# Mutating a minibinder against acyl carrier protein

The target is acyl carrier protein from Chromobacteriaceae.

Target sequence: MMDAVEKQIFPVEARVLAVMAATLGADVESMRPQASLVDELYADSLELLDMVMALNDAFGIEIGADDIAGIRTVGDVCSAVRQRLAA

Starting binder sequence: PESRFERRVSYLLKLLEEAISSGSPSVEVIIDILADLTKAVNNGPEKNKEFVKELSEFLKENSDELPEEIREALRDFLEKAEQ

Predicted complex (target, then binder):
């Protein structure tokens, strides 16, 4: 029996990581929260754009340029998605 | 269906429009995209160059309204992509 907290986190984070793996060509195992998108997952700015467009489609949200400027790590991506879903 | 490159150009045009209407645009994000887009055009199939024309038209229509750094980066992109 899973705790309510784990169930609450699992659907959003798992979906974010799946989209990132598909768009960046990276393994989910390499996507720890502190992992750098540029330095560790080797994303360039076009791949980050592709990722954002895919996230917007998958979650029905609108991540924009100001959000992109603040995204450096896998954890930052998850946070950006959560913030747009809460808004 | 819209190609990956075509979608990138379409989204870049949205970011450029936001830069015109915003009081504090994210200039660095747009400049980084243009630098990488230059590589993608030059390393990609020739058909991608037809979408470069959309950016050329945007510059012609909106040059005075664009932030200077973005205008210069877009002009530089077009010079390199249209060779």
């Amino acid at each position: 029996m899973m705790d309510a907290v784990e169930k609450q986190i699992f659907p959003v984070e798992a979906r974010v990581l799946a989209v990132m793996a598909a768009t960046l060509g990276a393994d989910v195992e390499s996507m720890r929260p502190q992992a750098s998108l540029v330095d560790e997952l080797y994303a360039d700015s076009l791949e980050l754009l592709d990722m954002v467009m895919a996230l917007n489609d998958a979650f029905g949200i609108e991540i924009g340029a100001d959000d992109i400027a603040g995204i450096r790590t896998v954890g930052d991506v998850c946070s950006a998605v959560r913030q747009r879903l809460a808004a | 269906p819209e190609s990956r490159f075509e979608r990138r150009v379409s989204y870049l045009l949205k970011l450029l429009e936001e830069a015109i209407s915003s009081g504090s645009p994210s200039v660095e994000v747009i400049i980084d995209i243009l630098a990488d887009l230059t590589k993608a055009v030059n390393n990609g199939p020739e058909k991608n160059k037809e979408f470069v024309k959309e950016l050329s038209e945007f510059l012609k229509e909106n040059s005075d309204e664009l932030p200077e750094e973005i205008r210069e980066a877009l002009r530089d992109f077009l010079e390199k992509a249209e060779q």

Every structure and outcome here comes from a prediction, not from a laboratory measurement.

1. What does Y11D + D36E do to the starting binder, our first reference? The predicted effect is strongly negative. In the reference, binder Y11 on helix 1 lies against target L49 and M53 and hydrogen-bonds to the I63 backbone, while binder D36 on helix 2 hydrogen-bonds to target S45 and rests on L46. The variant cannot be placed reliably. Trading a ring for a charge beside hydrophobic side chains is a plausible cause, though D36E may contribute.

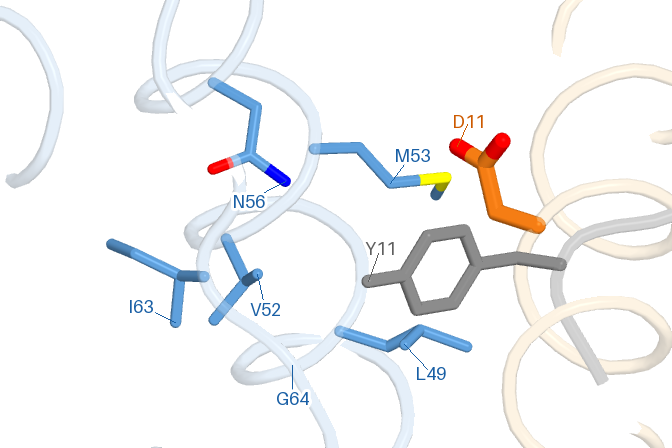
Y11D, overlaid on the earlier design's pose near target L49, M53 and I63, with the old side chain gray, the new one orange and target residues blue. Only one of the repeated predictions is pictured each time, with dashes for its possible hydrogen bonds; the text counts only contacts that most of the models share.

2. How does D36E + L37V fare? It ranks far worse than the reference, again with no trustworthy placement. Binder D36 already sits near the like charge of target D44, and a longer acid might aggravate that repulsion or disturb the bonds to S45. Binder L37 only grazes target L46, but valine could also unsettle helix 2. Both variants with D36E lose, which casts suspicion on it without isolating it.

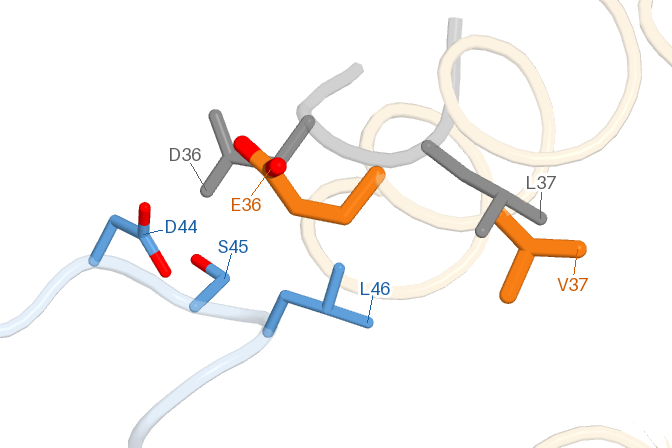
D36E + L37V beside target D44, S45 and L46.

3. What comes of E17S + V29F? The pair is computed to be favorable and becomes the reference. On helix 2, binder V29 meets target I68 and A69, whereas F29 keeps I68 and reaches S45, L48 and L49, suggesting that the ring fills more of this largely hydrophobic surface. Binder P25 also gains contact with target A65 and D66, and binder I33 a backbone hydrogen bond to target S45. Position 17 stays off the interface, so F29 is the likelier contributor.

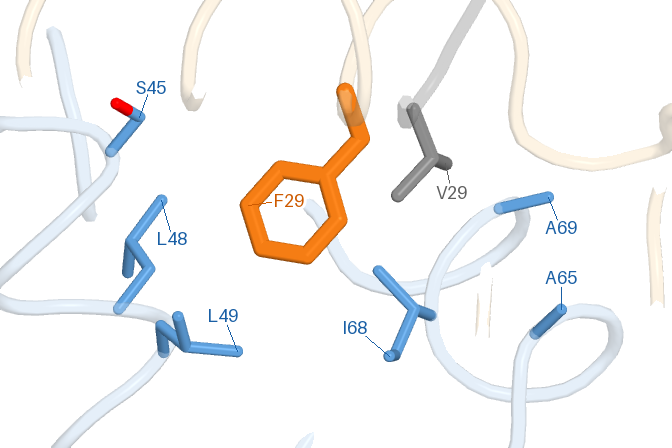
V29F among target S45, L48, L49, I68 and A69.

4. Where does R4K + Y11Q + L15E land? It scores far below the reference. Along binder helix 1, R4 only brushes target D50, but Y11 covers L49, V52 and M53, and L15 leans on A65. The variant has no dependable pose to inspect. Putting polar side chains in place of both the ring and the leucine probably removes much of this helix's hydrophobic grip.

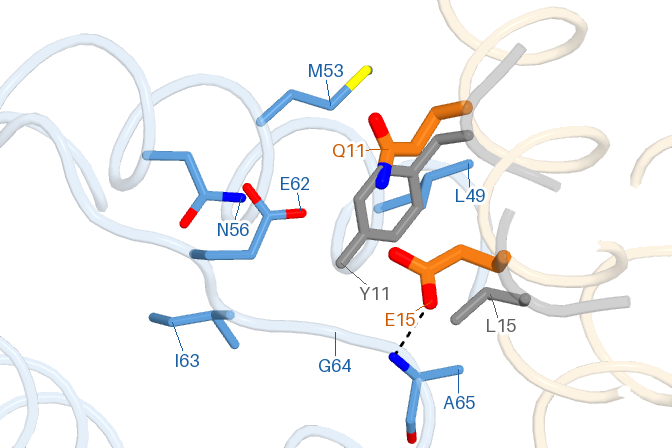
Y11Q + L15E near target L49, M53, I63 and A65.

5. What is the effect of Y11F + S24Q + S26A? The predicted effect is positive, and all three mutations carry forward. Binder F11 gives up the hydrogen bond to the target I63 backbone but still covers L49, V52 and M53. In the binder's loop, A26 trades serine's bond to the target A65 backbone for added contact with I68, while Q24 stays clear. Binder L15 now also reaches target G64 and I68, and binder I33 and D36 lose backbone hydrogen bonds with target S45. Closer nonpolar packing seems to outweigh the lost bonds.

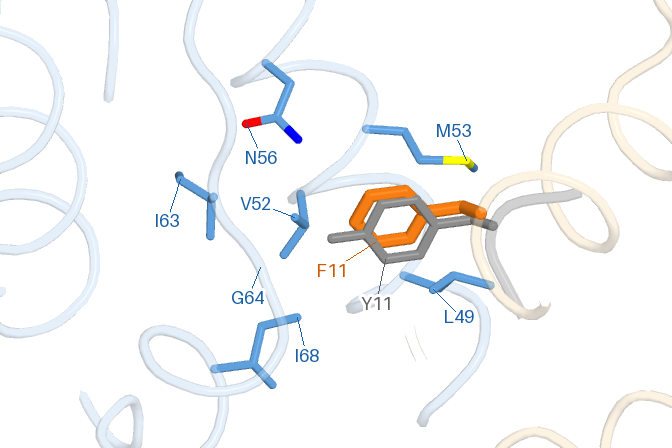
Y11F beside target L49, V52, M53 and I63.

6. How does D32V + D36H compare? It ranks far worse. On helix 2, binder V32 touches target S45 without the backbone hydrogen bond that D32 makes. Binder H36 stays on target L46 and removes the like-charge pairing with D44, but it too loses a hydrogen bond to S45. Binder I33 gains contact with target S45 and L46, apparently without compensating. The polar bonds to S45 may matter more than relief from repulsion.

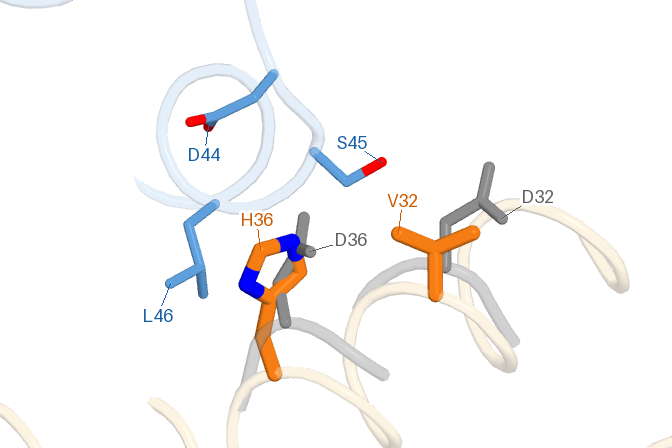
D32V + D36H next to target D44, S45 and L46.

7. What happens with R7M + R8H + I33W? The combination is computed to be strongly unfavorable, and its position on the target is uncertain. In the reference, binder R7 only skims target M53, but R8 lies along L46 and L49 and forms a salt bridge with D50. Histidine is shorter and mostly uncharged, so it is unlikely to do both jobs. Tryptophan may also be too large for the space where binder I33 meets target L49.

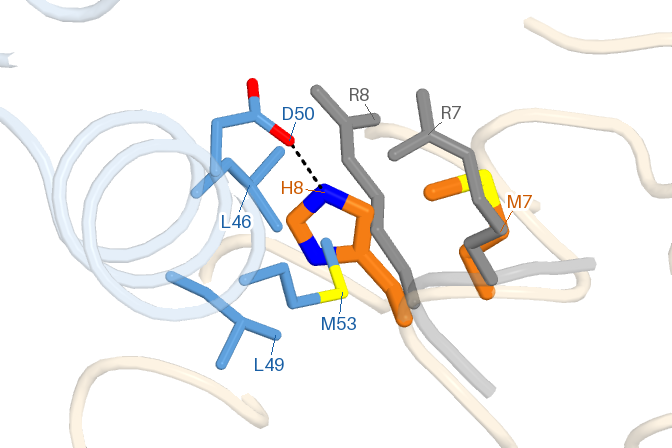
R7M + R8H near target L46, L49, D50 and M53.

8. What does R7Y + F29W yield? It scores far below the reference. Binder Y7 skims target M53 just as arginine does. Binder W29 keeps the phenylalanine's partners, adds target V52 and hydrogen-bonds to the S45 backbone. These contacts do not explain the loss. The larger ring may strain the fit, or the binder may miss R7's positive charge near an acidic target.

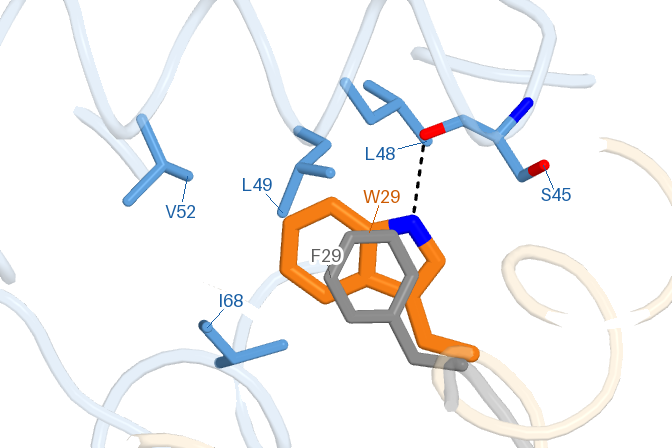
W29 from the F29W mutation, among target S45, L48, L49, V52 and I68.

9. How does F11Y + F29M + D32A turn out? The predicted effect is negative. Binder Y11 regains its hydrogen bond to the target I63 backbone and adds I68, while binder A32 keeps the backbone bond to target S45. Binder M29, however, retains only target I68, letting go of S45, L48 and L49. Elsewhere, binder R4 settles against target D50 and binder L15 leaves target G64. Losing the ring's broad coverage at position 29 is the most apparent cost.

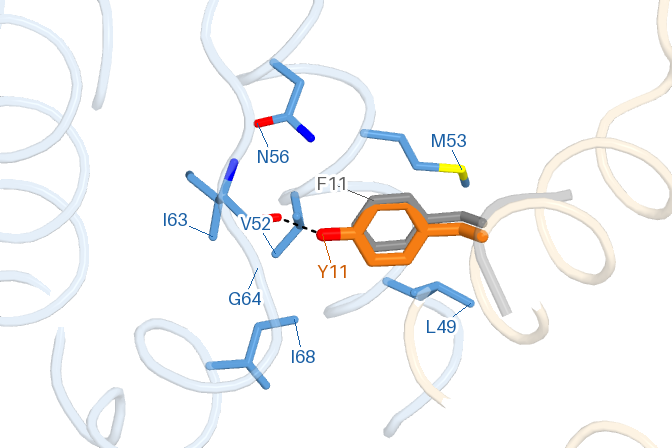
F11Y beside target L49, V52, M53, I63 and I68.

10. What follows from E18Q + I33V? The variant ranks better and takes over as the reference. On helix 1, binder Q18 touches target A65 and hydrogen-bonds to its backbone as E18 does, but without a negative charge near target D66. The smaller binder V33 keeps target L49 and gains both packing and a backbone hydrogen bond with S45. Binder D36 also recovers its bond to that serine's backbone. Closer seating of helix 2, reduced repulsion or both could account for the gain.

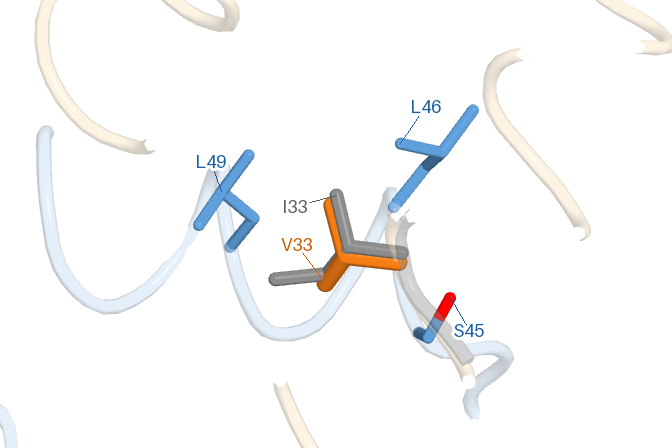
I33V next to target S45, L46 and L49.

11. What does V9L + V27I bring? It is computed to be unfavorable. Neither binder position, on helices 1 and 2 respectively, holds a lasting contact with the target. Yet binder D32 and V33 lose their backbone hydrogen bonds to target S45, and binder Q18 no longer rests against target A65, although binder L37 gains L46. The larger side chains may shift the helices from within.

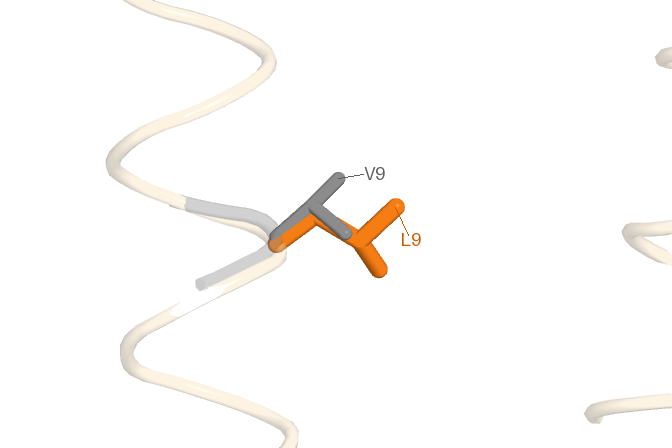
V9L, with no target residue close enough to be drawn.

12. Where does R8K + F11Y + P25E place? It scores far below the reference. Binder K8 keeps the salt bridge with target D50 but trades L46 for M53, and Y11 again bonds to the I63 backbone. Binder E25 keeps proline's contacts with target A65 and D66 while bringing a negative charge close to that aspartate. Binder V33 loses target L49, and binder R7 gains a salt bridge with target D57. Repulsion at D66 and looser hydrophobic packing are both plausible costs.

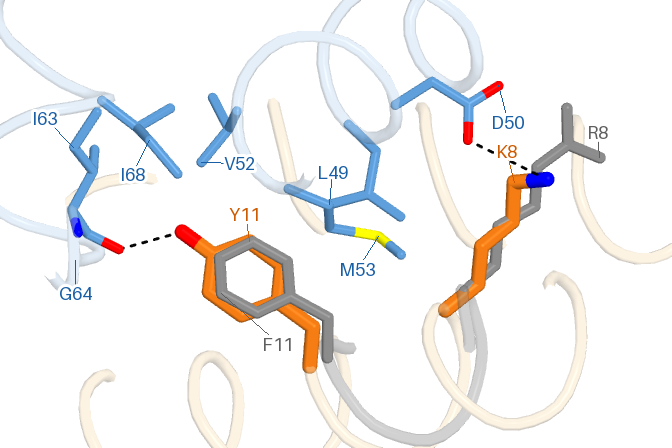
R8K + F11Y near target L49, D50, M53 and I63.

13. How does A19V + A40I + E65K perform? The predicted effect is positive, making this the reference. Binder positions 19, on helix 1, and 65, on helix 3, have no regular target partner, and binder I40 only grazes target L46, as alanine does. The visible gain is binder L37 settling against L46. The contacts explain little here, though firmer internal packing or a less negative binder might help.

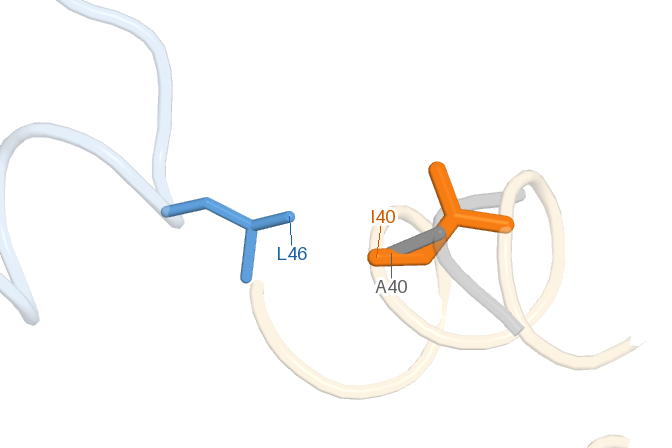
A40I near target L46.

14. What does P1S + D32A + N43A do? It ranks about level with the reference and is not kept. Binder positions 1 and 43 lie in loops, out of steady reach of the target. Binder A32 preserves the backbone hydrogen bond to target S45, which suggests that the bond does not need the aspartate side chain.

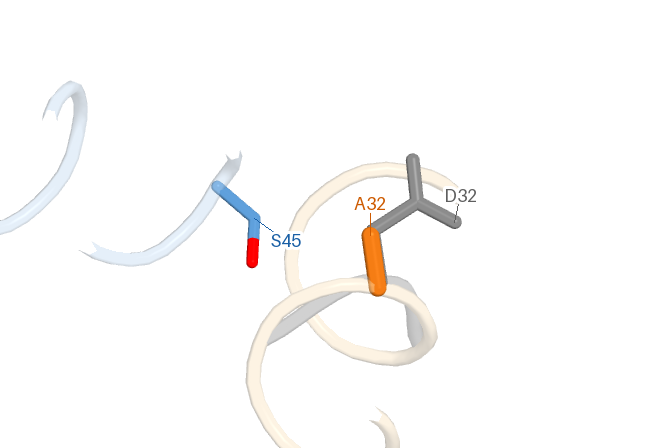
D32A beside target S45.

15. What about P1S + D32A alone? The predicted effect is neutral, so the reference stands. Binder S1 stays off the interface and A32 again bonds to target S45. Comparison with round 14 shows that N43A makes little difference in this setting.

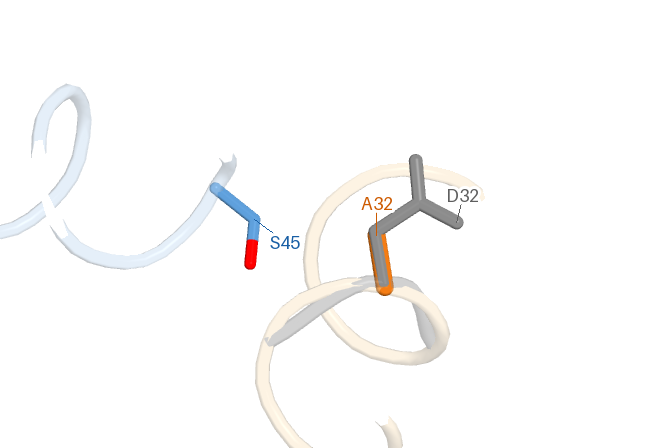
The D32A mutation next to target S45.

16. What is the result of G23M + G44F? It is computed to be strongly unfavorable. Neither binder loop position engages the target before or after, so the contacts offer no explanation. Glycine allows backbone angles that other residues resist, and replacing it may distort the turns that position the helices.

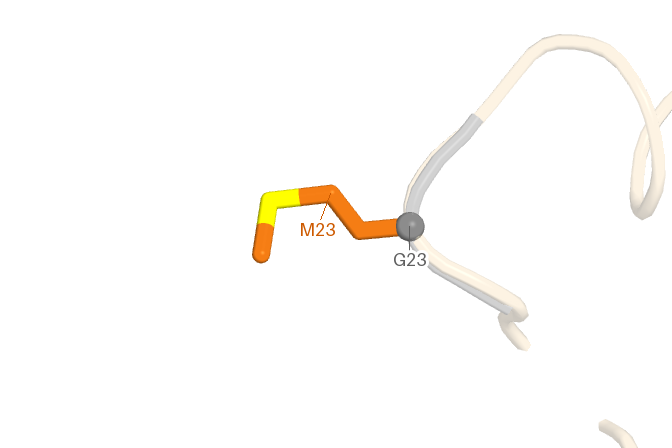
G23M, with no target residue within drawing range.

17. How does G23M + D32A + I70L rank? It ranks far worse than the reference. Binder A32 keeps its bond to target S45, and neither M23 nor L70, on helix 4, contacts the target steadily. D32A is tolerated in rounds 14 and 15, while G23M also features in the loss of round 16. That points toward the glycine replacement, though I70L cannot be excluded.

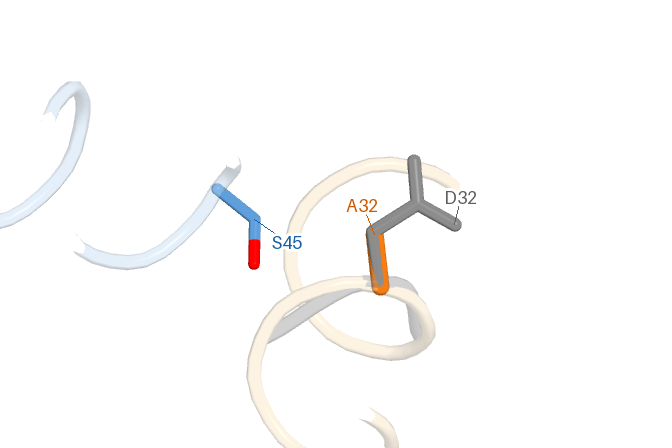
D32A alongside target S45.

The best design overall comes from round 13. It ranks far better than the start, has a confidently predicted interface, and carries Y11F + E17S + E18Q + A19V + S24Q + S26A + V29F + I33V + A40I + E65K.

Final binder sequence: PESRFERRVSFLLKLLSQVISSGQPAVEFIIDVLADLTKIVNNGPEKNKEFVKELSEFLKENSDKLPEEIREALRDFLEKAEQ

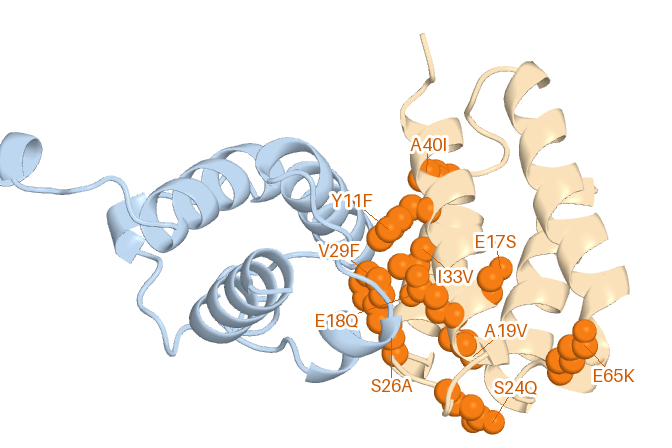
The final complex, with the target pale blue, the binder pale orange and side chains that differ from the start as orange spheres.

What does this target want from a binder? Although mutations are always tested in groups, the predictions favor a well-fitted hydrophobic center. Phenylalanine at binder position 11 covers target L49, V52 and M53, and phenylalanine at 29 covers S45, L48, L49 and I68. Around target A65, they favor the nonpolar binder residues L15, P25 and A26, with a neutral hydrogen-bonding Q18.

On the other side, the predictions favor binder R8, which pairs with target D50 while lying along L46 and L49. Target S45 is best served by a compact valine at binder position 33, aspartate at 36 and a backbone hydrogen bond from 32, where aspartate or alanine will do. Binder L37 adds cover for target L46.

The predictions argue against aspartate or glutamine at binder position 11, and tyrosine there appears to earn nothing from its extra hydrogen bond. They also discourage methionine or tryptophan at 29, tryptophan at 33, glutamate or histidine at 36, and new acids near target D66. Away from the interface, they favor keeping binder V9, V27 and the loop glycines, especially G23.